The target was a DUF960 domain-containing protein from Eubacteriales.

Target sequence: MFDKERYITRGIMEQINPLIYLILWEMLDEKDVEEKDYLQVFDLKISEEEEGLQEIIHTQEKYNNSMKFYTNFGVNAKVYVIDTGESETMFLEGEL

Starting antibody Fv, with the heavy and light chains each numbered sequentially: VH: EVQLQQSGPELVKPGASVKISCKASGYTKTKHLINWVKQSHGKNLEWIGLIDLDDGDTRYNQKFKGKATLTVDKSSRTAYMELLSLTSEDSAVYYCARSTSSRSYFSVWGAGTTVTVSS VL: DIQMTQTTSSLSASLGDRVTISCRASQDIIYKLHWYQQKPDGTVNLLIFYSILLASGVPSRFSGSGSGTDYSLTISNLEQEDIATYFCQQRHSEVPTFGGGTKLEIK

Predicted starting complex, target first:
Amino acid sequence: MFDKERYITRGIMEQINPLIYLILWEMLDEKDVEEKDYLQVFDLKISEEEEGLQEIIHTQEKYNNSMKFYTNFGVNAKVYVIDTGESETMFLEGEL
Amino acid sequence: EVQLQQSGPELVKPGASVKISCKASGYTKTKHLINWVKQSHGKNLEWIGLIDLDDGDTRYNQKFKGKATLTVDKSSRTAYMELLSLTSEDSAVYYCARSTSSRSYFSVWGAGTTVTVSS
Amino acid sequence: DIQMTQTTSSLSASLGDRVTISCRASQDIIYKLHWYQQKPDGTVNLLIFYSILLASGVPSRFSGSGSGTDYSLTISNLEQEDIATYFCQQRHSEVPTFGGGTKLEIK
């Protein structure tokens, strides 16, 4: 199997527009670090300065990356991805 | 940064086979899936399949099973595509393109390899 | 397979113009729509991924939009270097498929 099984929780499905969580998966897949942590953190912020601008900050200990894009479906949220070896699960802060 | 270097043009006879290559250069820790795409007459793009440069696992478009065989030399990070039992319908430009997963866009493309099948 | 349709096969415009290239999928592809530019010499580059995200090094005069089955690529302030054929691609299904391409020429 080329890719790990990927799951999103009901919270993600209900609160995060599909374009946004697809971008989170992309940020994870393009991550170029020596070793990935089992837990990835994404801070989603709607810009207070630019209308419609979604910002995403992806962090792991020594790694920081960000992405910005315009969308009508912006959201403020903290999103996690946990790697259990054979699968990756995306969930909202507070869901676990 | 990732770059893909494809082998040069091929002129082959009907019924023969041809093997073309795609060498990946540039260091990253990300996954490298090499996708192969056929472009007929400067227009139609068709996905042939993909191969994982690290473990050699493959996935094929059913249309090209029996026509194309994908292999990898892991030490040189070179993907190969062999086209079998060539006909004039196989005359095309063949591209390789890198993706990080079997579901993502093609981030980097090779320059293309022209295969001409003529009698 | 998901069919991708670019109804405009060729397009002619003037330098400085704004053009829009359309791409329609035979089913909902949930933003999994990517745009590629093929230059006359055959060189192919990623322009836009996931409908709206600009690839590294792509000028901001390129933009993407759309959702569901209908997607668009917009090029503002056309420049000579924009002479190319533009292809959309879906990667929603296991077998990626491409639109037939839209060839852009500058008058």

The structures and binding effects described here, however plausible, were computed rather than measured.

Heavy Thr100→Val/heavy Ser102→Ile/light Tyr50→Trp was predicted to render the binder less potent than the starting design, which remained the incumbent. In CDR-H3, Thr100 had hydrogen-bonded to target Glu30 and Ser102 to target Asp3, while Tyr50 in CDR-L2 had rested against target Leu22 and Glu26. The variant could not be placed reliably on the target. Removing hydroxyls beside acidic residues may have hurt, but so might the bulkier tryptophan.

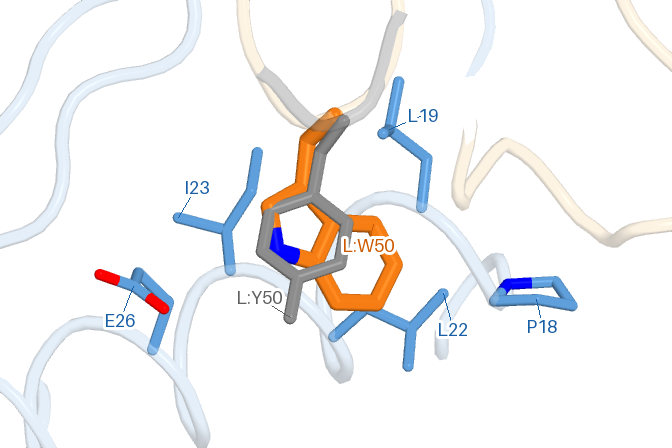
Light Tyr50→Trp is overlaid on the earlier pose near target Leu22, Ile23 and Glu26, with the old side chain gray, the new one orange and target residues blue. Here and below, any dashes link polar atoms that lie close in one sampled model; the text goes by what most predictions agree on, which may be fewer bonds.

The heavy Tyr105→Arg/light Tyr50→Ile variant showed far better predicted binding and became the incumbent. Tyr105 in CDR-H3 had hydrogen-bonded to target Glu26, whereas arginine formed salt bridges with both Glu26 and Glu30, which lie a turn apart on a helix. Light Ile50 kept the contacts with target Leu22 and Glu26 and added Ile23. A cation facing the helix's acids and an aliphatic group facing its greasy residues both made chemical sense, though their contributions could not be separated.

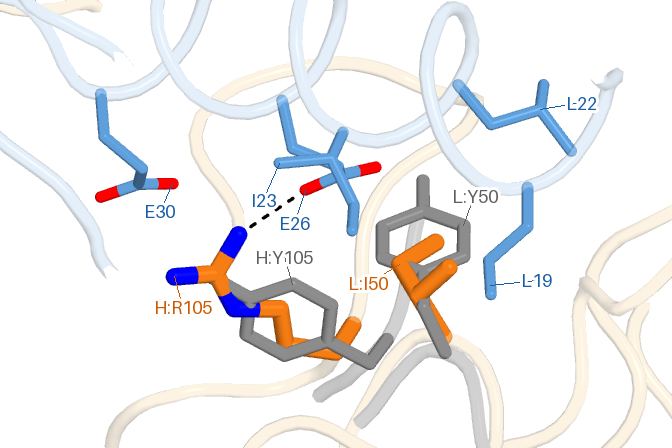
Light Tyr50→Ile and heavy Tyr105→Arg are shown with target Leu22, Ile23, Glu26 and Glu30.

After heavy Leu33→Ile/light Leu53→Asp, the binder showed a large predicted loss in affinity relative to the incumbent. Leu33 in CDR-H1 had touched target Phe2, but isoleucine did not hold that contact, and heavy Lys31 lost its hydrogen bond to the Phe2 backbone. In CDR-L2, Leu53 had covered target Ile23, Met67 and Phe69; aspartate reached only Ile23 and Met67. A carboxylate against such nonpolar side chains was probably costly, as the loosened hold on Phe2 may have been.

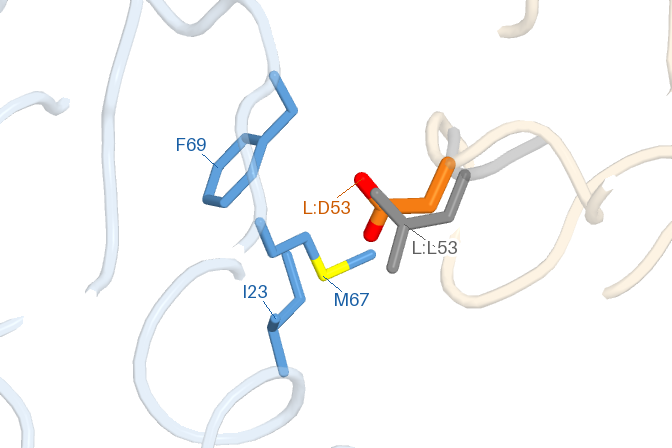
Light Leu53→Asp is shown with target Ile23, Met67 and Phe69.

Heavy Ser101→Leu/light Ile50→Leu left the binder about as potent as the incumbent in the model, and was not kept. Ser101 in CDR-H3 had only grazed target Asp3 and Asp29, and leucine made fuller contact with Asp29. Light Leu50 met the same target residues as isoleucine: Leu22, Ile23 and Glu26. That site seemed to accept either aliphatic shape.

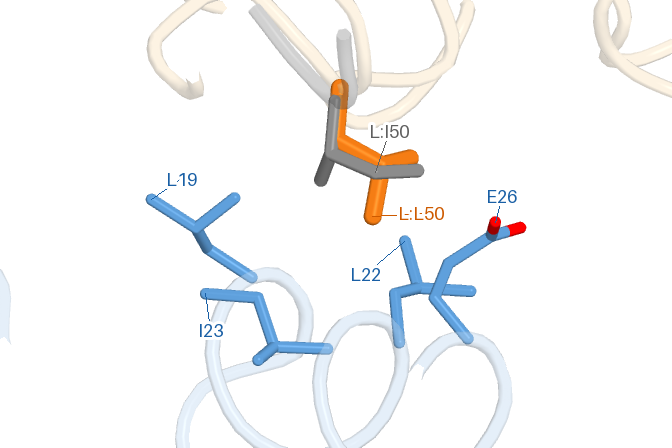
Light Ile50→Leu is shown with target Leu19, Leu22, Ile23 and Glu26.

The heavy Ser101→Asn/light Tyr31→Asp variant showed far poorer predicted binding than the incumbent, and its placement on the target was uncertain. Tyr31 in CDR-L1 had lain against target Pro18 and Leu19, a nonpolar surface well suited to an aromatic ring and poorly to a small anion. Since heavy Ser101 had been marginal to the interface, the tyrosine was the likelier loss.

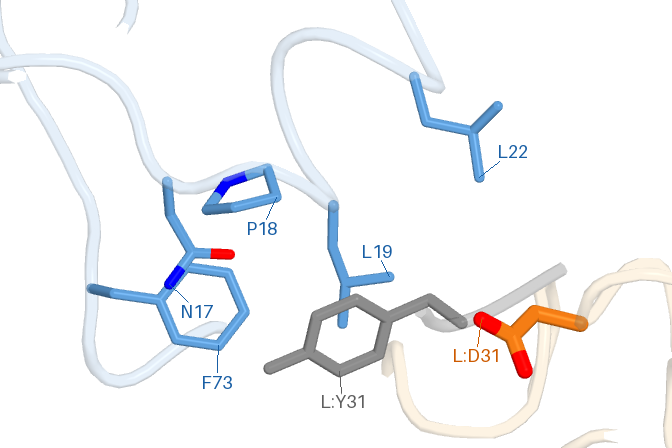
Light Tyr31→Asp is shown with target Asn17, Pro18, Leu19 and Leu22.

After heavy Lys29→Val/heavy Leu33→Ile/heavy Arg103→Gly, predicted affinity fell far below the incumbent's, and no dependable complex emerged. Lys29 in CDR-H1 had made a backbone hydrogen bond to target Asp32, touched Val33 and paired with Glu34. Leu33 had contacted target Phe2, and Arg103 in CDR-H3 had paired with target Asp3, albeit near the like charge of target Arg6. With these separate sites disturbed at once, and glycine perhaps loosening the loop, no single cause could be assigned.

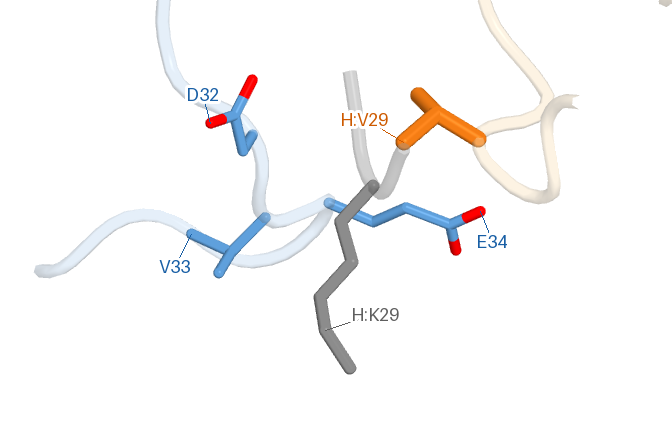
Heavy Lys29→Val is shown with target Asp32, Val33 and Glu34.

Heavy Ser104→Ile/light Tyr31→Asn was predicted to make the binder much less potent than the incumbent. Ser104 in CDR-H3 had only brushed target Glu26, while light Tyr31 had covered target Pro18 and Leu19. The model gave no trustworthy arrangement. Asparagine is neutral, so the trouble at light 31 may have been the missing ring more than any added charge, although isoleucine could also have crowded CDR-H3.

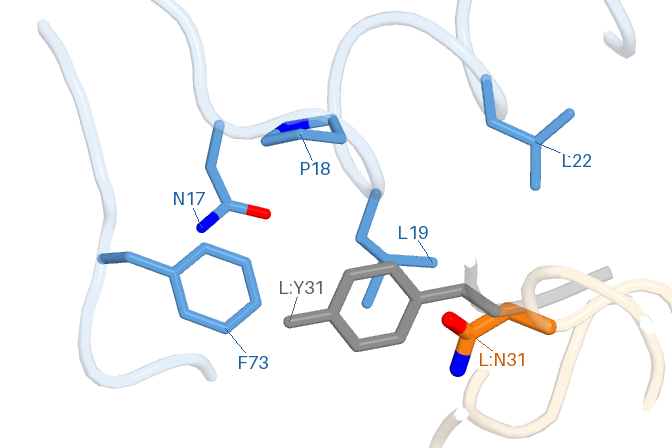
Light Tyr31→Asn is shown with target Asn17, Pro18, Leu19 and Leu22.

The heavy Arg98→Tyr variant showed essentially unchanged predicted binding, and the incumbent stayed. Arg98, at the base of CDR-H3, had paired with target Glu30 in the starting design but by now scarcely reached it. Tyrosine made no lasting contact, and the backbone hydrogen bond from heavy Lys29 to target Asp32 also lapsed. With heavy Arg105 engaging Glu30, Arg98 had apparently become dispensable.

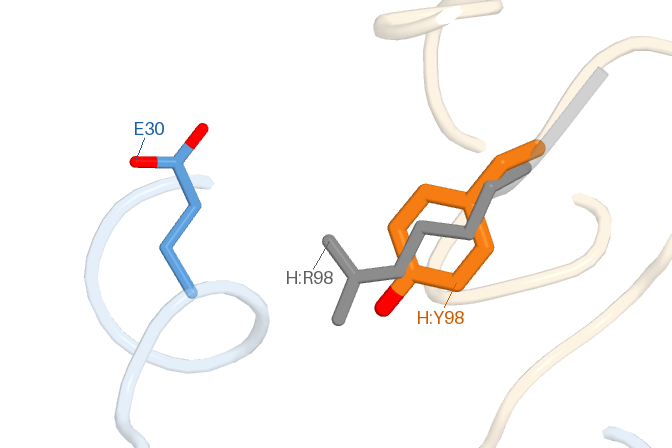
Heavy Arg98→Tyr is shown with target Glu30.

After light Tyr31→Asp/light Ile50→Thr, the binder showed a steep predicted drop in affinity from the incumbent and could not be docked with confidence. Between them, Tyr31 and Ile50 had covered target Pro18, Leu19, Leu22 and Ile23, and both replacements were smaller and more polar. Every variant that had removed light Tyr31 had now fared very poorly, which implicated the ring, though it was never changed alone.

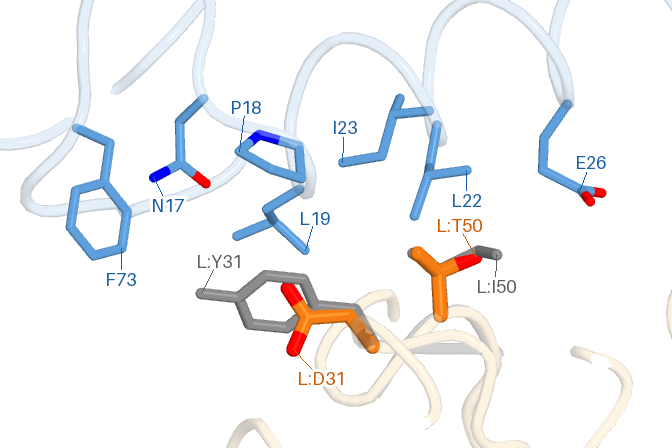
Light Tyr31→Asp and light Ile50→Thr are overlaid on the earlier pose with target Pro18, Leu19, Leu22, Ile23 and Glu26.

Heavy Leu33→Tyr/heavy Asp52→Tyr/heavy Arg105→Tyr rendered the binder far less potent than the incumbent in the prediction, with no reliable binding geometry. Leu33 and the CDR-H2 residue Asp52 had both bordered target Phe2, and two new rings may have left it too little room. Restoring tyrosine at heavy 105 also removed the charge that had paired with target Glu26 and Glu30.

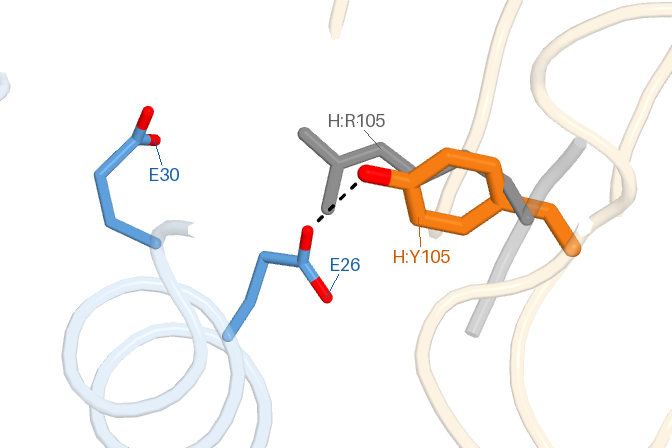
Heavy Arg105→Tyr is shown with target Glu26 and Glu30.

The heavy Thr30→Lys/heavy Ser101→Thr/light Leu53→Pro variant showed better predicted binding and took over as the incumbent. Thr30 in CDR-H1 had touched target Asp32; lysine added a backbone hydrogen bond to it and lay along target Lys31, despite their like charges. Heavy Thr101 stayed as peripheral as serine, and light Pro53 preserved the contacts with target Ile23, Met67 and Phe69. Elsewhere, heavy Thr100 settled against target Asp29, and the framework residue light Phe49 against target Glu26 and Met67. The gain may have come from a snugger overall fit, with no one mutation clearly responsible.

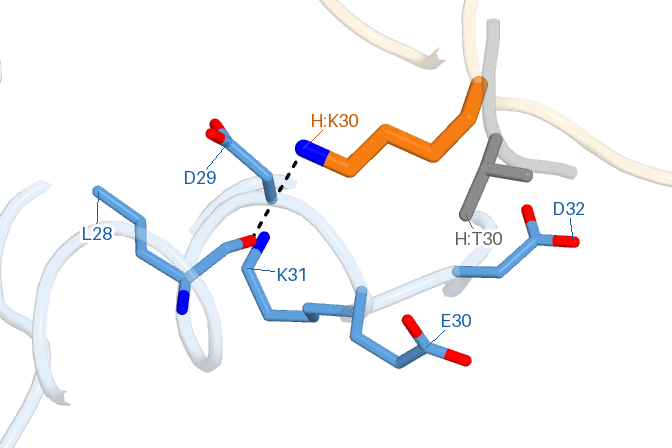
Heavy Thr30→Lys is shown with target Asp29, Glu30, Lys31 and Asp32.

After heavy Arg103→Tyr/light Leu54→Arg, the binder showed a predicted loss in affinity relative to the incumbent. Arg103 by then only skimmed target Asp3, and tyrosine found no stable partner. Leu54 in CDR-L2 had made no persistent contact, but arginine lay against target Tyr70, and their backbones hydrogen-bonded. The binder also shifted: heavy Thr100 and Thr101 gained contact with target Glu30, while heavy Leu33, Leu50 and Asp52 let go of target Phe2. The exchange seemed a poor one.

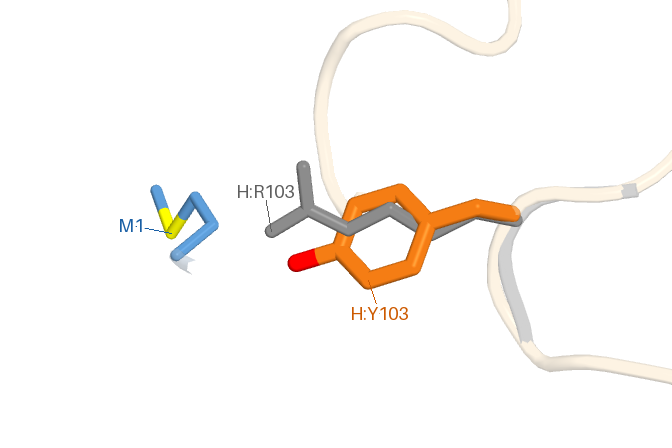
Heavy Arg103→Tyr is shown with target Met1, the old binder overlaid on the new pose.

Heavy Arg103→Tyr/light Ile52→Ala/light Leu54→Arg was predicted to leave the binder less potent than the incumbent. Ile52 in CDR-L2 had contacted target Leu19 and Phe69, whereas the short alanine hardly reached Leu19. Heavy Tyr103 again had no partner, and light Arg54 again engaged target Tyr70 in a shifted pose. A new hydrogen bond from heavy Lys30 to target Asn65 apparently did not make up for the same losses around target Phe2.

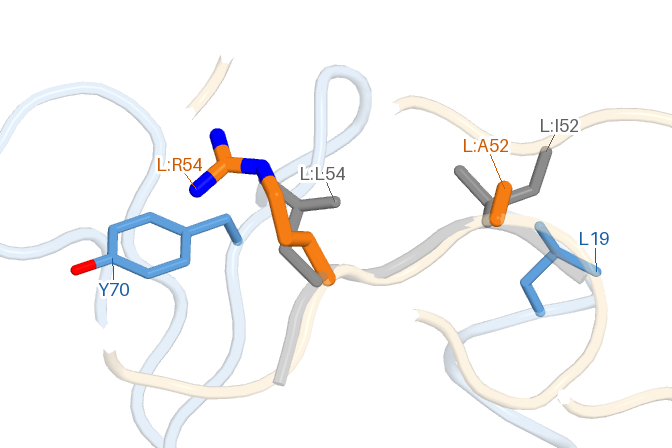
Light Ile52→Ala and light Leu54→Arg are shown with target Leu19 and Tyr70, the old binder overlaid on the new pose.

The heavy Arg103→Tyr variant showed predicted binding on a par with the incumbent's and was not adopted. Arginine had made only glancing contact with target Asp3, and tyrosine did the same with Asp3 and Glu26, while heavy Lys30 gained a hydrogen bond to the backbone of target Glu30. The charge at heavy 103 thus seemed unnecessary here, and this mutation alone did not displace the binder.

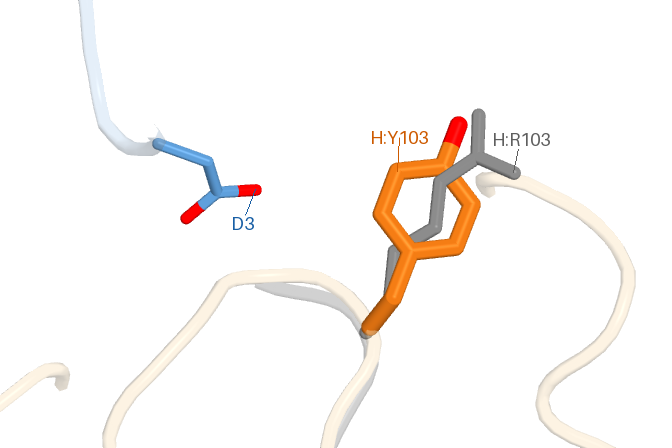
Heavy Arg103→Tyr is shown with target Asp3.

After light Leu54→Arg, the binder showed a large predicted loss in affinity relative to the incumbent. Where leucine had been idle, arginine once more contacted target Tyr70 and bonded to it through the backbone. The pose moved, and heavy Leu33, Leu50 and Asp52 lost target Phe2. This mutation was therefore sufficient for the shift, and an attractive local contact appeared to cost an anchor across the interface. The contacts did not explain why it did more harm alone than in combination.

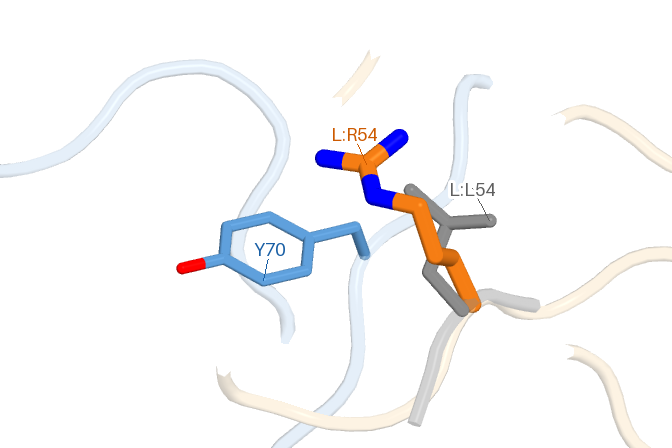
Light Leu54→Arg is shown with target Tyr70, the old binder overlaid on the new pose.

Heavy Asp57→Gln/light Lys32→Tyr/light Ile52→Tyr made the binder less potent than the incumbent in the model. Gln57 in CDR-H2 still touched target Phe2, and Tyr32 in CDR-L1 still touched target Leu22. Light Tyr52, however, kept target Leu19 and lost Phe69, while heavy Lys30 and Thr101 picked up contacts with target Glu30 and Asp29, respectively. The ring may have fitted between Leu19 and Phe69 less well than isoleucine, though its effect was not isolated.

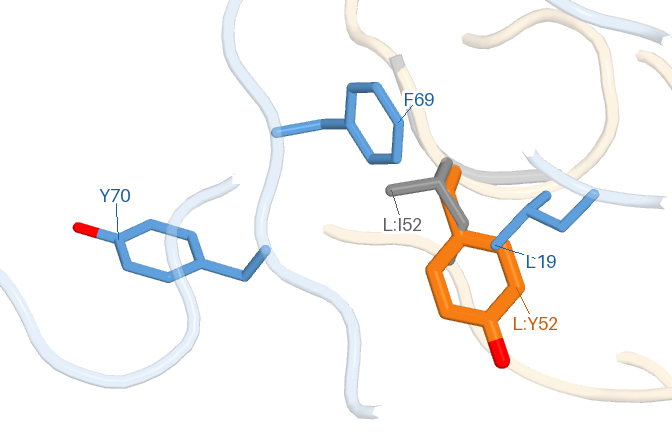
Light Ile52→Tyr is shown with target Leu19, Phe69 and Tyr70.

The heavy Leu33→Tyr/light Leu54→Arg variant showed poorer predicted binding than the incumbent. Light Arg54 made its usual contacts with target Tyr70, and the binder shifted again. Heavy Lys31 reached target Asp29 and Glu30, but heavy Leu50, Asp52 and Asp57 parted from target Phe2. Tyr33 did not maintain leucine's contact with Phe2 either, so the larger side chain failed to restore that anchor.

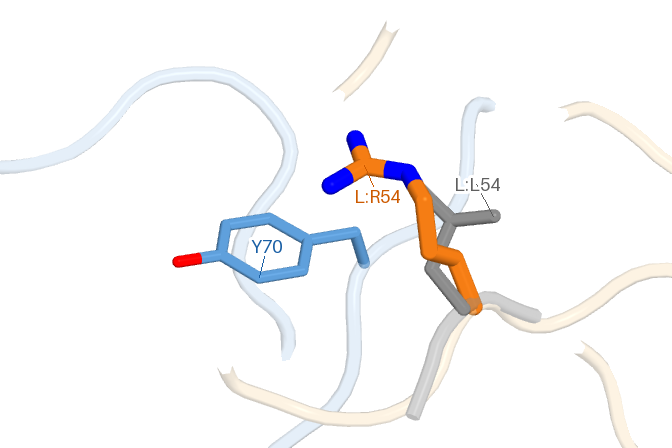
Light Leu54→Arg is shown with target Tyr70, the old binder overlaid on the new pose.

After heavy Lys29→Asn, the binder showed a predicted gain in affinity, and this variant became the incumbent. Lysine had made a backbone hydrogen bond to target Asp32 and touched Glu34, though it no longer formed the earlier salt bridge. Asparagine kept those contacts and added target Val33. A compact polar side chain may simply have nestled better against this target loop, where a positive charge was evidently not required.

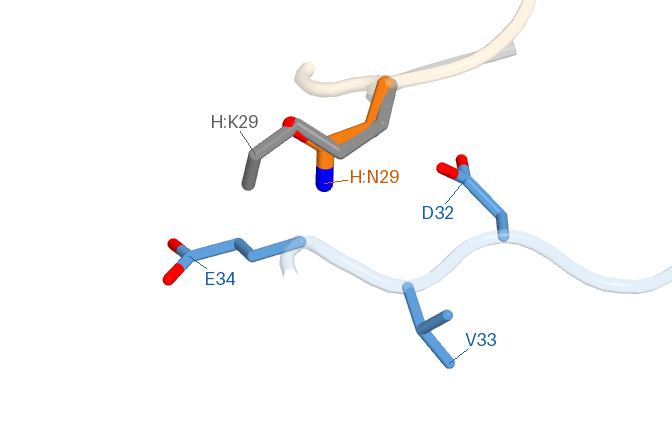
Heavy Lys29→Asn is shown with target Asp32, Val33 and Glu34.

That variant was the best overall, with a confidently modelled interface and far better predicted binding than the starting design. It carried heavy Lys29→Asn/Thr30→Lys/Ser101→Thr/Tyr105→Arg and light Tyr50→Ile/Leu53→Pro.

Final sequence: VH: EVQLQQSGPELVKPGASVKISCKASGYTNKKHLINWVKQSHGKNLEWIGLIDLDDGDTRYNQKFKGKATLTVDKSSRTAYMELLSLTSEDSAVYYCARSTTSRSRFSVWGAGTTVTVSS VL: DIQMTQTTSSLSASLGDRVTISCRASQDIIYKLHWYQQKPDGTVNLLIFISIPLASGVPSRFSGSGSGTDYSLTISNLEQEDIATYFCQQRHSEVPTFGGGTKLEIK

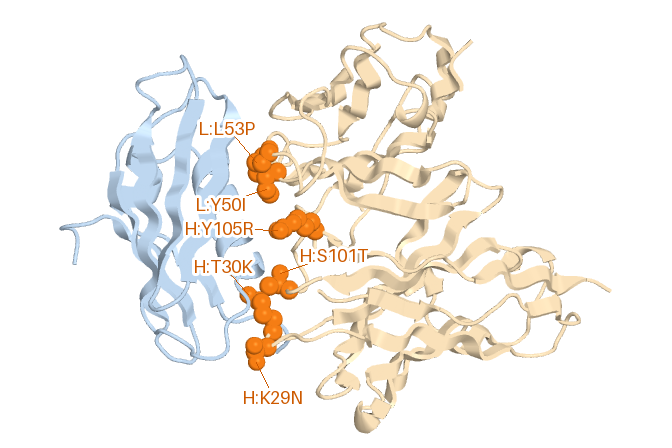
The final complex is shown with the target pale blue, the binder pale orange and the side chains that differ from the start as orange spheres.

Taken together, the predictions favored a light chain that covered the target's nonpolar patch: an aromatic ring at light 31 over Pro18 and Leu19, isoleucine or leucine at light 50 against Leu22 and Ile23, isoleucine at light 52 between Leu19 and Phe69, and proline or leucine at light 53 against Ile23 and Met67. On the heavy chain they favored arginine at 105 bridging target Glu26 and Glu30, serine at 102 bonding to target Asp3, and Asn29 and Lys30 along the target loop around Asp32. Target Phe2 was best kept cradled by heavy Leu33, Leu50, Asp52, Asp57 and Arg59, whereas heavy 98 and 103 each tolerated tyrosine.

The predictions disfavored small polar or acidic side chains over the nonpolar patch and replacements of heavy Leu33, though that evidence came from combined mutations. The clearest single change to avoid was arginine at light 54, which gained target Tyr70 but moved the heavy chain away from target Phe2.